# Reading an Interface Residue by Residue: A Minibinder on a Hexapeptide Repeat Protein

## The target and the starting design

The target is a bacterial transferase hexapeptide repeat protein; the sequence shown may be one domain of it. Proteins of this family typically coil their repeats into a left-handed beta-helix.

Target sequence: MKKESADPFMDWKEKLMDKEQSGNETQKTVSPASPQATPCFVAKNATIVGNVTLGKDSTVWFQAVIRGDANRIEIGARTNIQDGTIIHVDHDAPTIVEDDVTVGHQCMLHGCTIKKGALVGMSSIVLNHAVIGENSLLGAGSLVTEGTVIPPSVLAFGRPARVIRPLTEEEIAKNQANITHYVENGHAYQQGQYGEV

The binder is a minibinder of 77 residues.

Starting design: MENFEALSDNELMTEIFNTAYEIEDNGETRELVRKLRRLLRVLKKRNPSRIKAVVNIFKYADQFDFDPSVPDYEKED

Structure prediction before any mutation:
């Protein structure tokens, strides 16, 4: 007999939520980044408001909107938030994007957690209390519904997103090669290689 | 698909998870269990390290009615 129609990965959600609660003391005002947490590039036409923390060497690209007004938003070190991505929160759901994450173009992240090393494929939607596990790849155009936990080190895809298969170490490394590229490209933009943007 | 030996390892793993989700969505049938068992057997024979990755994911997903680490795919009929 199969269990009650629950997502096969529900135990990961409880485990991850416990960790998030232990660190979840909110601040309602914009906080300055730590002395070593200055992002390497924030586009002039990005909108960043409210309780938002940006980690060292993070990048926020053109027309991104990061609005931490109802709860906090944390963006980790070396994480890139690509063009047109919208990040918002709910009063009971902060958005936490950990270190070394790639968030592709035109994503919508709303009250979710993206664990270290994950890649969120362009045009994906990740809803309240969802978790994208460490080093996982969420395929472009995916919908991760409320409370869904994508396990670590998998390829997941679809509307709604489902695990397709595990990733190999080689695939994880390939997916993460983007991170270095975006940090380097952010430095180039900060140094004016493409003019004032 | 009837010729699972022709699939790549990634395609085999994809079919494993598709079949597991079909069981979850629509309930267990004899045909689906047999398909899943055969897919696991082919993958294990060809690439034992990849079967470990599949098993680890299933261990975290305890809602399936079978344990892929138990030797159903290792049993001979």
């Amino acid at each position: 007999m199969k269990k009650e129609s629950a997502d096969p990965f529900m135990d990961w959600k409880e485990k991850l939520m416990d960790k998030e609660q232990s660190g979840n003391e909110t601040q309602k005002t914009v906080s300055p980044a730590s002395p070593q947490a200055t992002p390497c590039f924030v586009a002039k036409n990005a909108t960043i408001v409210g309780n938002v923390t940006l980690g060292k060497d993070s990048t926020v690209w053109f027309q991104a909107v990061i609005r931490g007004d109802a709860n906090r938003i944390e963006i980790g070190a070396r994480t890139n938030i690509q063009d047109g991505t919208i990040i918002h929160v709910d009063h009971d759901a902060p958005t936490i994007v950990e270190d070394d994450v790639t968030v592709g173009h035109q994503c919508m992240l709303h009250g979710c957690t993206i664990k270290k090393g994950a890649l969120v494929g362009m045009s994906s939607i990740v809803l309240n209390h969802a978790v994208i596990g460490e080093n996982s790849l969420l395929g472009a155009g995916s919908l991760v519904t409320e409370g869904t936990v994508i396990p670590p080190s998998v390829l997941a895809f679809g509307r709604p997103a489902r695990v397709i298969r595990p990733l190999t170490e080689e695939e994880i490394a390939k997916n993460q090669a983007n991170i270095t590229h975006y940090v380097e490209n952010g430095h180039a933009y900060q140094q004016g290689q493409y003019g004032e943007v | 698909m009837e010729n699972f030996e022709a699939l790549s390892d990634n395609e085999l793993m994809t079919e494993i998870f598709n079949t597991a989700y079909e069981i979850e969505d629509n309930g267990e049938t004899r045909e689906l269990v047999r398909k899943l068992r055969r897919l696991l057997r082919v993958l294990k024979k060809r690439n034992p390290s990849r079967i470990k990755a599949v098993v680890n994911i299933f261990k975290y997903a305890d809602q399936f009615d079978f344990d892929p680490s138990v030797p159903d795919y290792e049993k001979e009929d």

Every structure and every outcome described here is computed, not measured at the bench.

In the starting model, the binder's first helix does most of the work. Met13 packs on the target's Pro166, and Phe17 lies against target residues Val163 and Arg165. One turn further along, Tyr21 packs on the target's Arg162 and Val163, and its side chain hydrogen-bonds to the backbone of Val163. Asp25 forms a salt bridge with Arg162. Away from this helix, Ala61, in a loop of the binder, packs on the target's Phe9. The surface being met is thus a mixture of greasy side chains, proline and positive charge. The starting design is the first running best.

## Trial 1: Phe17 to Trp with Val54 to Trp

Now, when it comes to Phe17 to Trp combined with Val54 to Trp, predicted binding to the target gets much worse. Phe17 packs on the target's Val163 and Arg165, while Val54, on helix 3, has no steady target contact. With both changed, the model finds no placement it can trust. Two bulkier side chains may be too large for the space available, but the pair cannot show which one matters. The starting design remains the running best.

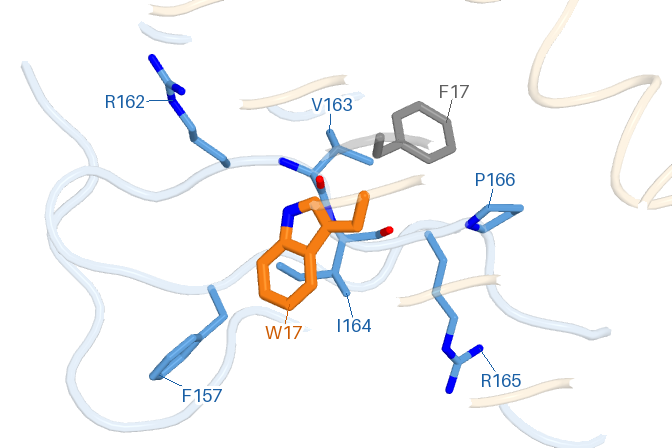
Phe17 to Trp in close-up, with the old side chain gray, the new one orange and target residues, including Val163, Arg165 and Pro166, blue. These views use one predicted model apiece and draw its polar contacts as dashes; only those that persist from model to model count as bonds in the text.

## Trial 2: Arg50 to Pro

Arg50 to Pro, within the binding region of the binder, is predicted to strongly disfavor binding to the target. Arg50 sits on helix 3 without a steady target contact, so no lost contact explains the result. Proline fits poorly inside a helix, and a disturbed helix 3 is a likely reason that no dependable pose emerges. The running best is unchanged.

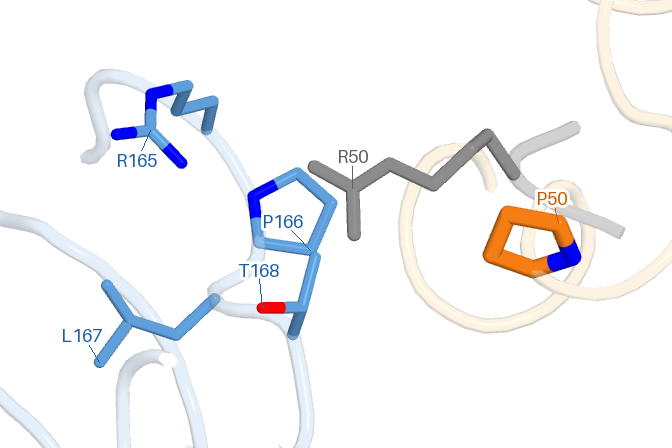
Arg50 to Pro in close-up, with target residues Arg165, Pro166, Leu167 and Thr168.

## Trial 3: Tyr21 to Phe

The interaction between the target and the Tyr21 to Phe variant suffers badly in the prediction. Tyr21, on helix 1, packs on the target's Arg162 and Val163 and hydrogen-bonds to the backbone of Val163. Phenylalanine keeps the aromatic ring but lacks the hydroxyl, so it cannot make that bond. Its loss probably matters here, since the variant has no reliable pose. The starting design stays in place.

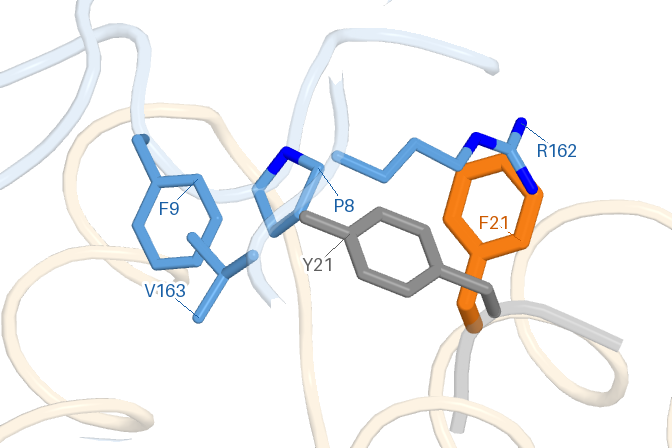
Tyr21 to Phe in close-up, with target residues Pro8, Phe9, Arg162 and Val163.

## Trial 4: Tyr21 to Arg with Glu24 to Lys

The effect of Tyr21 to Arg and Glu24 to Lys on binding, judged against the running best, is a predicted reduction. Tyr21 brings its packing and hydrogen bond at Arg162 and Val163; Glu24, also on helix 1, has no steady target contact. The variant's pose is uncertain. Arginine gives up the aromatic ring and puts positive charge near the target's own Arg162, a plausible source of trouble, although the share due to Glu24 to Lys is unknown. The running best stands.

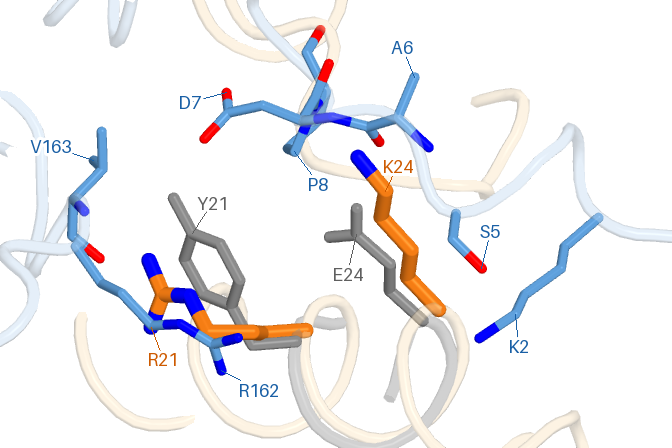
Tyr21 to Arg and Glu24 to Lys in close-up, with target residues including Asp7, Arg162 and Val163.

## Trial 5: Asn10 to Gln

With Asn10 to Gln, target binding is predicted to be diminished. Asn10 lies near the start of helix 1 and has no steady contact with the target in the running best. Glutamine has the same amide group on a longer chain, and the model no longer places the binder with confidence. The contacts do not explain why so modest a change should cost anything. The starting design is kept.

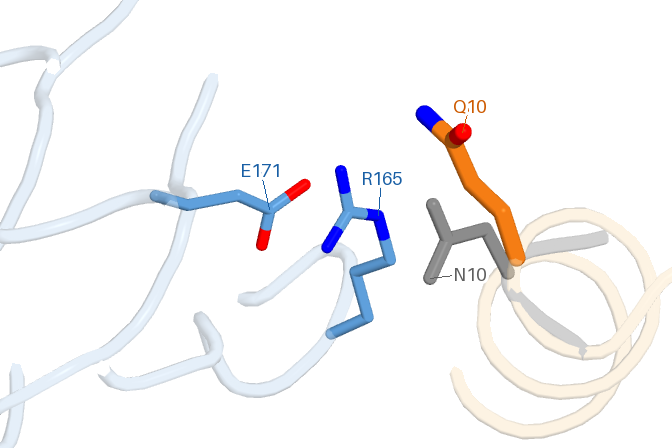
Asn10 to Gln in close-up, with target residues Arg165 and Glu171.

## Trial 6: Ala61 to Glu

The Ala61 to Glu variant is predicted to engage the target about as strongly as the running best does. Ala61 packs on the target's Phe9 from its loop; Glu61 holds no steady target contact, and the whole pose shifts. Losing the small alanine contact seems to cost little, perhaps because so small a side chain offers little surface. With no gain to carry forward, the starting design remains the running best.

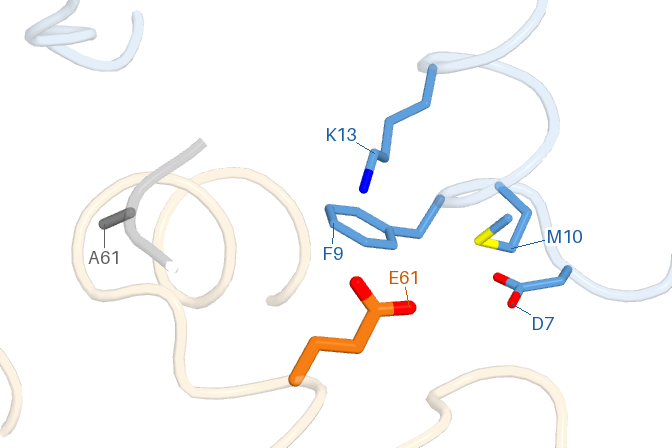
Ala61 to Glu in close-up, with target residues Asp7, Phe9, Met10 and Lys13.

## Trial 7: Ile57 to Val with Ala61 to Gly

Now, when it comes to Ile57 to Val together with Ala61 to Gly, predicted binding to the target gets much better. Before, Ile57 on helix 3 only grazes the target's Phe9, and Ala61 packs on that same residue. After, the pose shifts: Val57 packs on the target's Pro151, Val154 and Val163, while Gly61 makes no steady contact. Unchanged binder residues gain as well, with Tyr60 packing on Pro151 and Pro152 and the side chain of Gln63 hydrogen-bonding to the backbone of Val149. The new greasy contacts probably help, but the two changes are not separated. This variant becomes the running best.

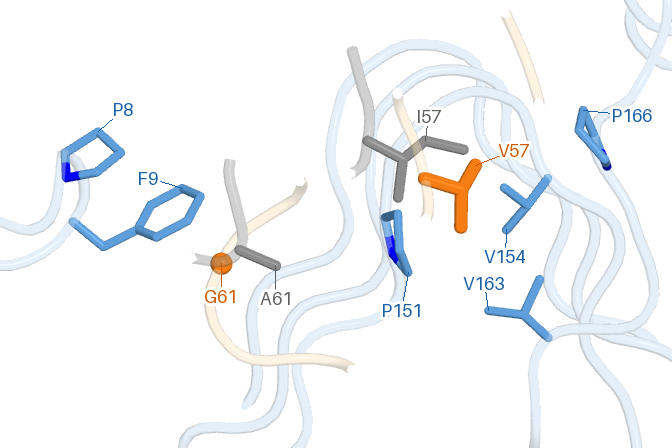
Ile57 to Val and Ala61 to Gly in close-up, with target residues including Phe9, Pro151, Val154 and Val163.

## Trial 8: Asp65 to Lys

Asp65 to Lys, within the binding region of the binder, is predicted to favor binding to the target. The position lies in the loop after helix 3, and neither aspartate nor lysine has a steady target contact there. The change swaps a negative charge for a positive one, but the contacts do not say why that helps. Lys65 is carried forward, joining Val57 and Gly61 in the running best.

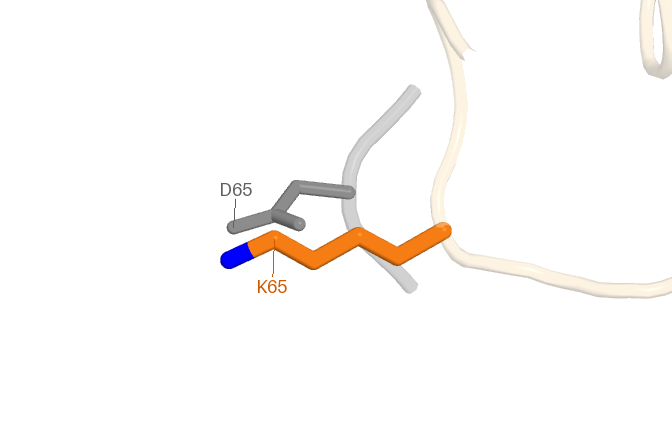
Asp65 to Lys in close-up, where no target residue is close enough to be drawn.

## Trial 9: Ala53 to Lys

The interaction between the target and the Ala53 to Lys variant suffers in the prediction. Ala53, on helix 3, packs on the target's Pro166. Lys53 keeps that contact and adds a salt bridge with the target's Glu169, yet the binder's Tyr21 loses its packing on Val163. The longer side chain may push the binder slightly out of place, so that the new charge pair does not repay the loss. The running best keeps Ala53.

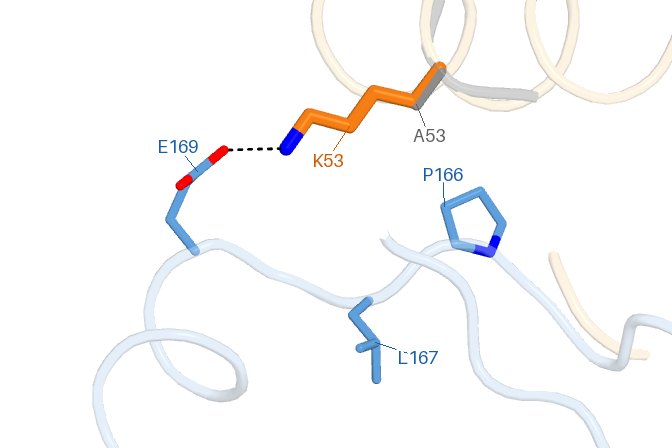
Ala53 to Lys in close-up, with target residues Pro166, Leu167 and Glu169.

## Trial 10: Phe58 to Ile

The effect of Phe58 to Ile on binding, judged against the running best, is a large predicted reduction. Phe58 is on helix 3 but has no steady target contact, so its role is not visible at the interface. It may instead support the binder's own fold, where isoleucine cannot replace an aromatic ring. The variant's pose is not trustworthy, and Phe58 stays.

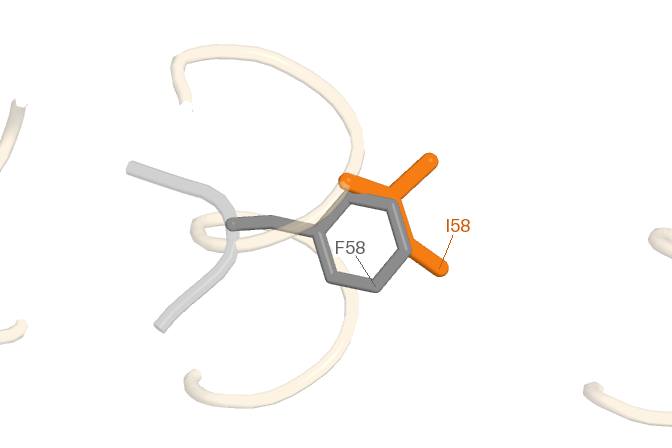
Phe58 to Ile in close-up, where no target residue is close enough to be drawn.

## Trial 11: Gly61 to Pro

With Gly61 to Pro, target binding is predicted to be greatly diminished. Gly61 touches nothing on the target steadily, so no side-chain contact is at stake. Glycine is the most flexible residue and proline the most rigid; the loop probably cannot keep its shape, and the model settles on no clear pose. The running best retains Gly61.

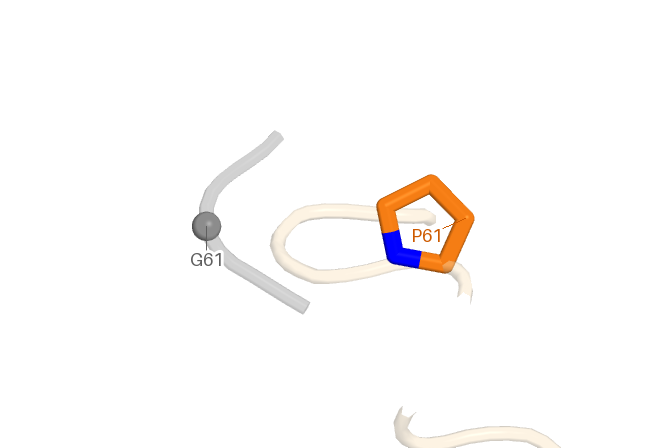
Gly61 to Pro in close-up, where no target residue is close enough to be drawn.

## Trial 12: Ser49 to Lys with Gly61 to Pro

The variant with Ser49 to Lys and Gly61 to Pro is predicted to engage the target far less strongly than the running best does. Neither Ser49, on helix 3, nor Gly61 has a steady target contact, and the new pose is unreliable. Proline at 61 gives a similarly large loss alone, so it may account for this one; what Lys49 does remains open. Neither change is kept.

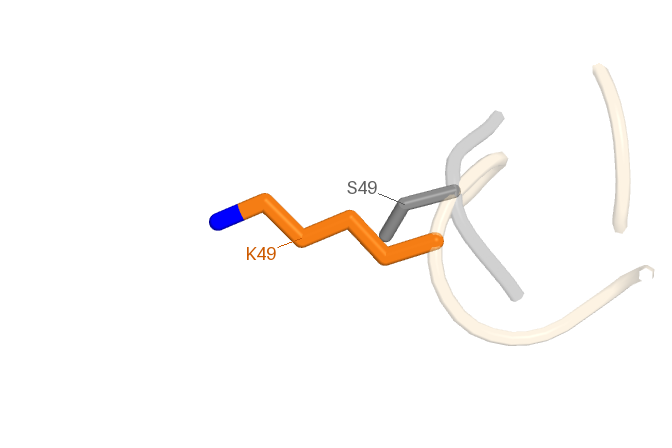
Ser49 to Lys in close-up, where no target residue is close enough to be drawn.

## Trial 13: Tyr21 to Phe in the newer background

Now, when it comes to Tyr21 to Phe in the present running best, predicted binding to the target gets much worse. Tyr21 still packs on the target's Arg162 and Val163 and still hydrogen-bonds to the backbone of Val163. Phenylalanine again removes only the hydroxyl, and again no firm pose results. That the same loss appears in two backgrounds strengthens the inference that the hydrogen bond matters. Tyr21 stays.

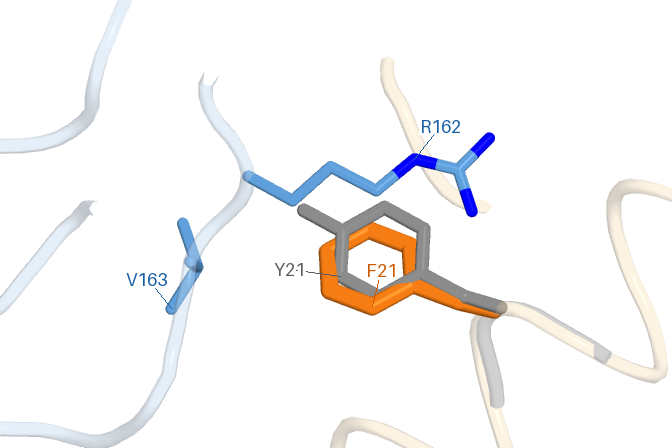
Tyr21 to Phe in close-up, with target residues Arg162 and Val163.

## Trial 14: Asn26 to Glu

Asn26 to Glu, within the binding region of the binder, is predicted to disfavor binding to the target. Asn26 is on helix 1, and neither it nor its replacement has a steady target contact. The change adds a negative charge, but the contacts offer no explanation for the loss. The running best is unaltered.

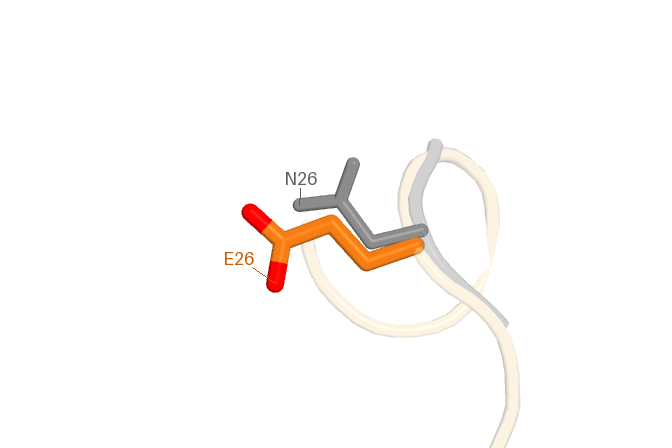
Asn26 to Glu in close-up, where no target residue is close enough to be drawn.

## Trial 15: Val54 to Ala

The interaction between the target and the Val54 to Ala variant suffers severely in the prediction. In the running best, Val54 on helix 3 packs on the target's Pro166. Alanine is smaller and probably fills that space too poorly; the model has no convincing pose for it. Val54 is retained.

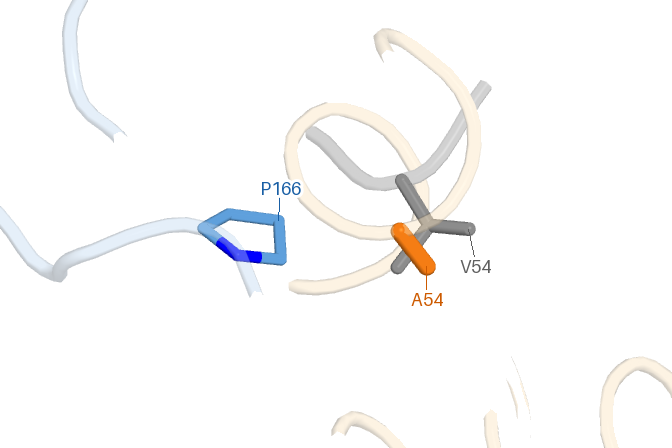
Val54 to Ala in close-up, with target residue Pro166.

## Trial 16: Arg50 to Leu

The effect of Arg50 to Leu on binding, judged against the running best, is a predicted reduction. Arg50 has only a marginal contact with the target's Thr168, and Leu50 has no steady one. Leucine suits a helix, so the loss of arginine's charge and polarity may be what counts, though so faint a contact is thin evidence. Arg50 stays.

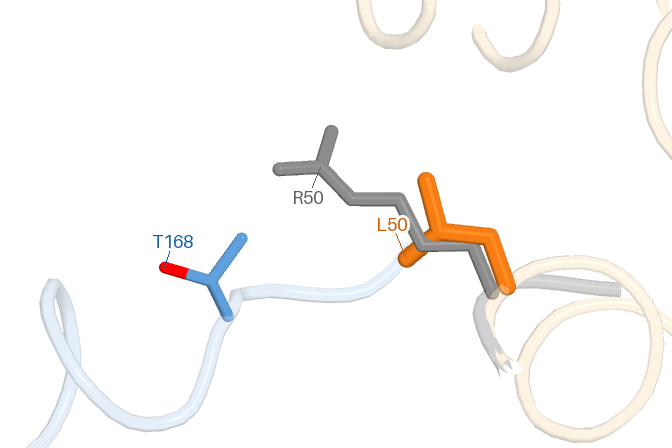
Arg50 to Leu in close-up, with target residue Thr168.

## Trial 17: Ala53 to Lys with Glu76 to Asp

With Ala53 to Lys and Glu76 to Asp, target binding is predicted to be diminished. Lys53 still packs on the target's Pro166, but here it forms no salt bridge. Glu76, near the end of the chain, has no steady target contact before or after its change. Meanwhile, Tyr21 loses its packing on Val163 and Val57 loses Pro151. Crowding by the longer lysine is again a possible cause, with any part played by Asp76 unresolved. The running best holds.

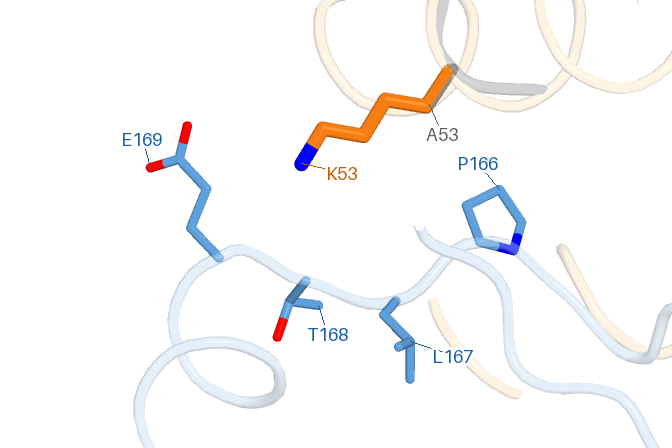
Ala53 to Lys in close-up, with target residues Pro166, Leu167, Thr168 and Glu169.

## Trial 18: Arg34 to Lys with Ala53 to Lys

The variant with Arg34 to Lys and Ala53 to Lys is predicted to engage the target less strongly than the running best does. Arg34, on helix 2, has no steady target contact, and neither does Lys34. Lys53 packs on Pro166 and pairs with the target's Glu169, while Tyr21 once more loses Val163. The pattern matches that of Ala53 to Lys alone, suggesting that the lysine at 53 is the main burden. Neither change is adopted.

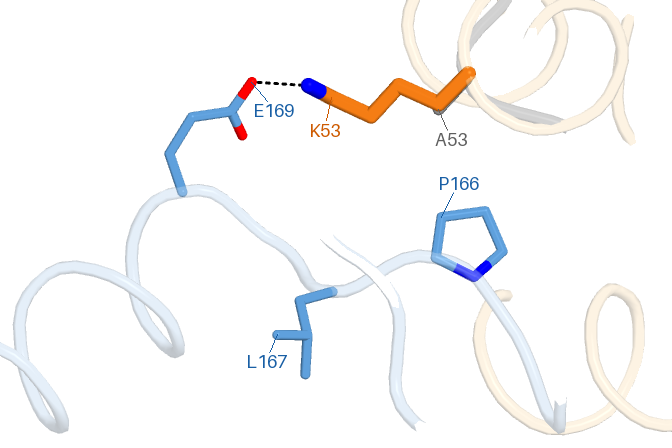
Ala53 to Lys in close-up, with target residues Pro166, Leu167 and Glu169.

## The overall best design

The overall best is the design reached with Asp65 to Lys, which also carries Ile57 to Val and Ala61 to Gly. It is predicted to bind far better than the starting design.

Final design: MENFEALSDNELMTEIFNTAYEIEDNGETRELVRKLRRLLRVLKKRNPSRIKAVVNVFKYGDQFKFDPSVPDYEKED

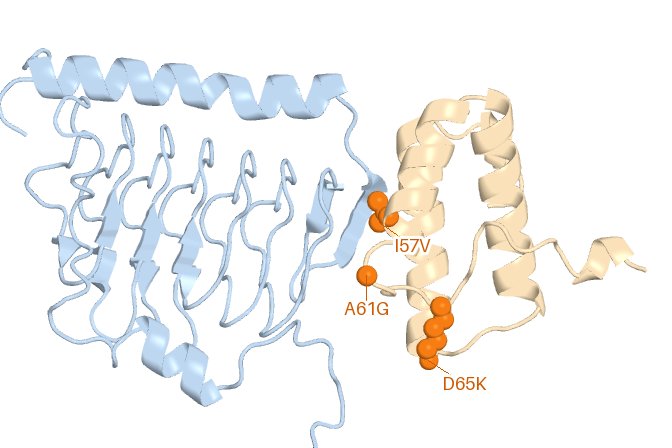
The whole final complex, with the target pale blue, the binder pale orange and the side chains that differ from the start shown as orange spheres.

## What this target wants from a binder

The predictions favor a binder that lays two helices on the target's strand from Arg162 to Pro166. On helix 1, Met13 and Phe17 supply greasy contact, and Asp25 offers a negative charge to Arg162. Tyr21 is the best-tested position: it needs both ring and hydroxyl, since phenylalanine fails twice in the predictions, and arginine, tried alongside another change, also loses ground.

On helix 3, the predictions favor compact side chains. Ala53 and Val54 pack on Pro166; lysine at 53 accompanies a loss each time, even when it gains a salt bridge, and alanine at 54 appears too small. Val57 reaches Pro151, Val154 and Val163, though its benefit was seen only together with Gly61. Beyond the helix, Tyr60 suits the prolines at 151 and 152, and Gln63 bonds to the backbone of Val149.

Proline is best avoided at positions 50 and 61, and Phe58 is best kept despite touching nothing on the target. Lys65 is favored for reasons the contacts do not reveal. A new contact is worth having only if it leaves the established ones in place.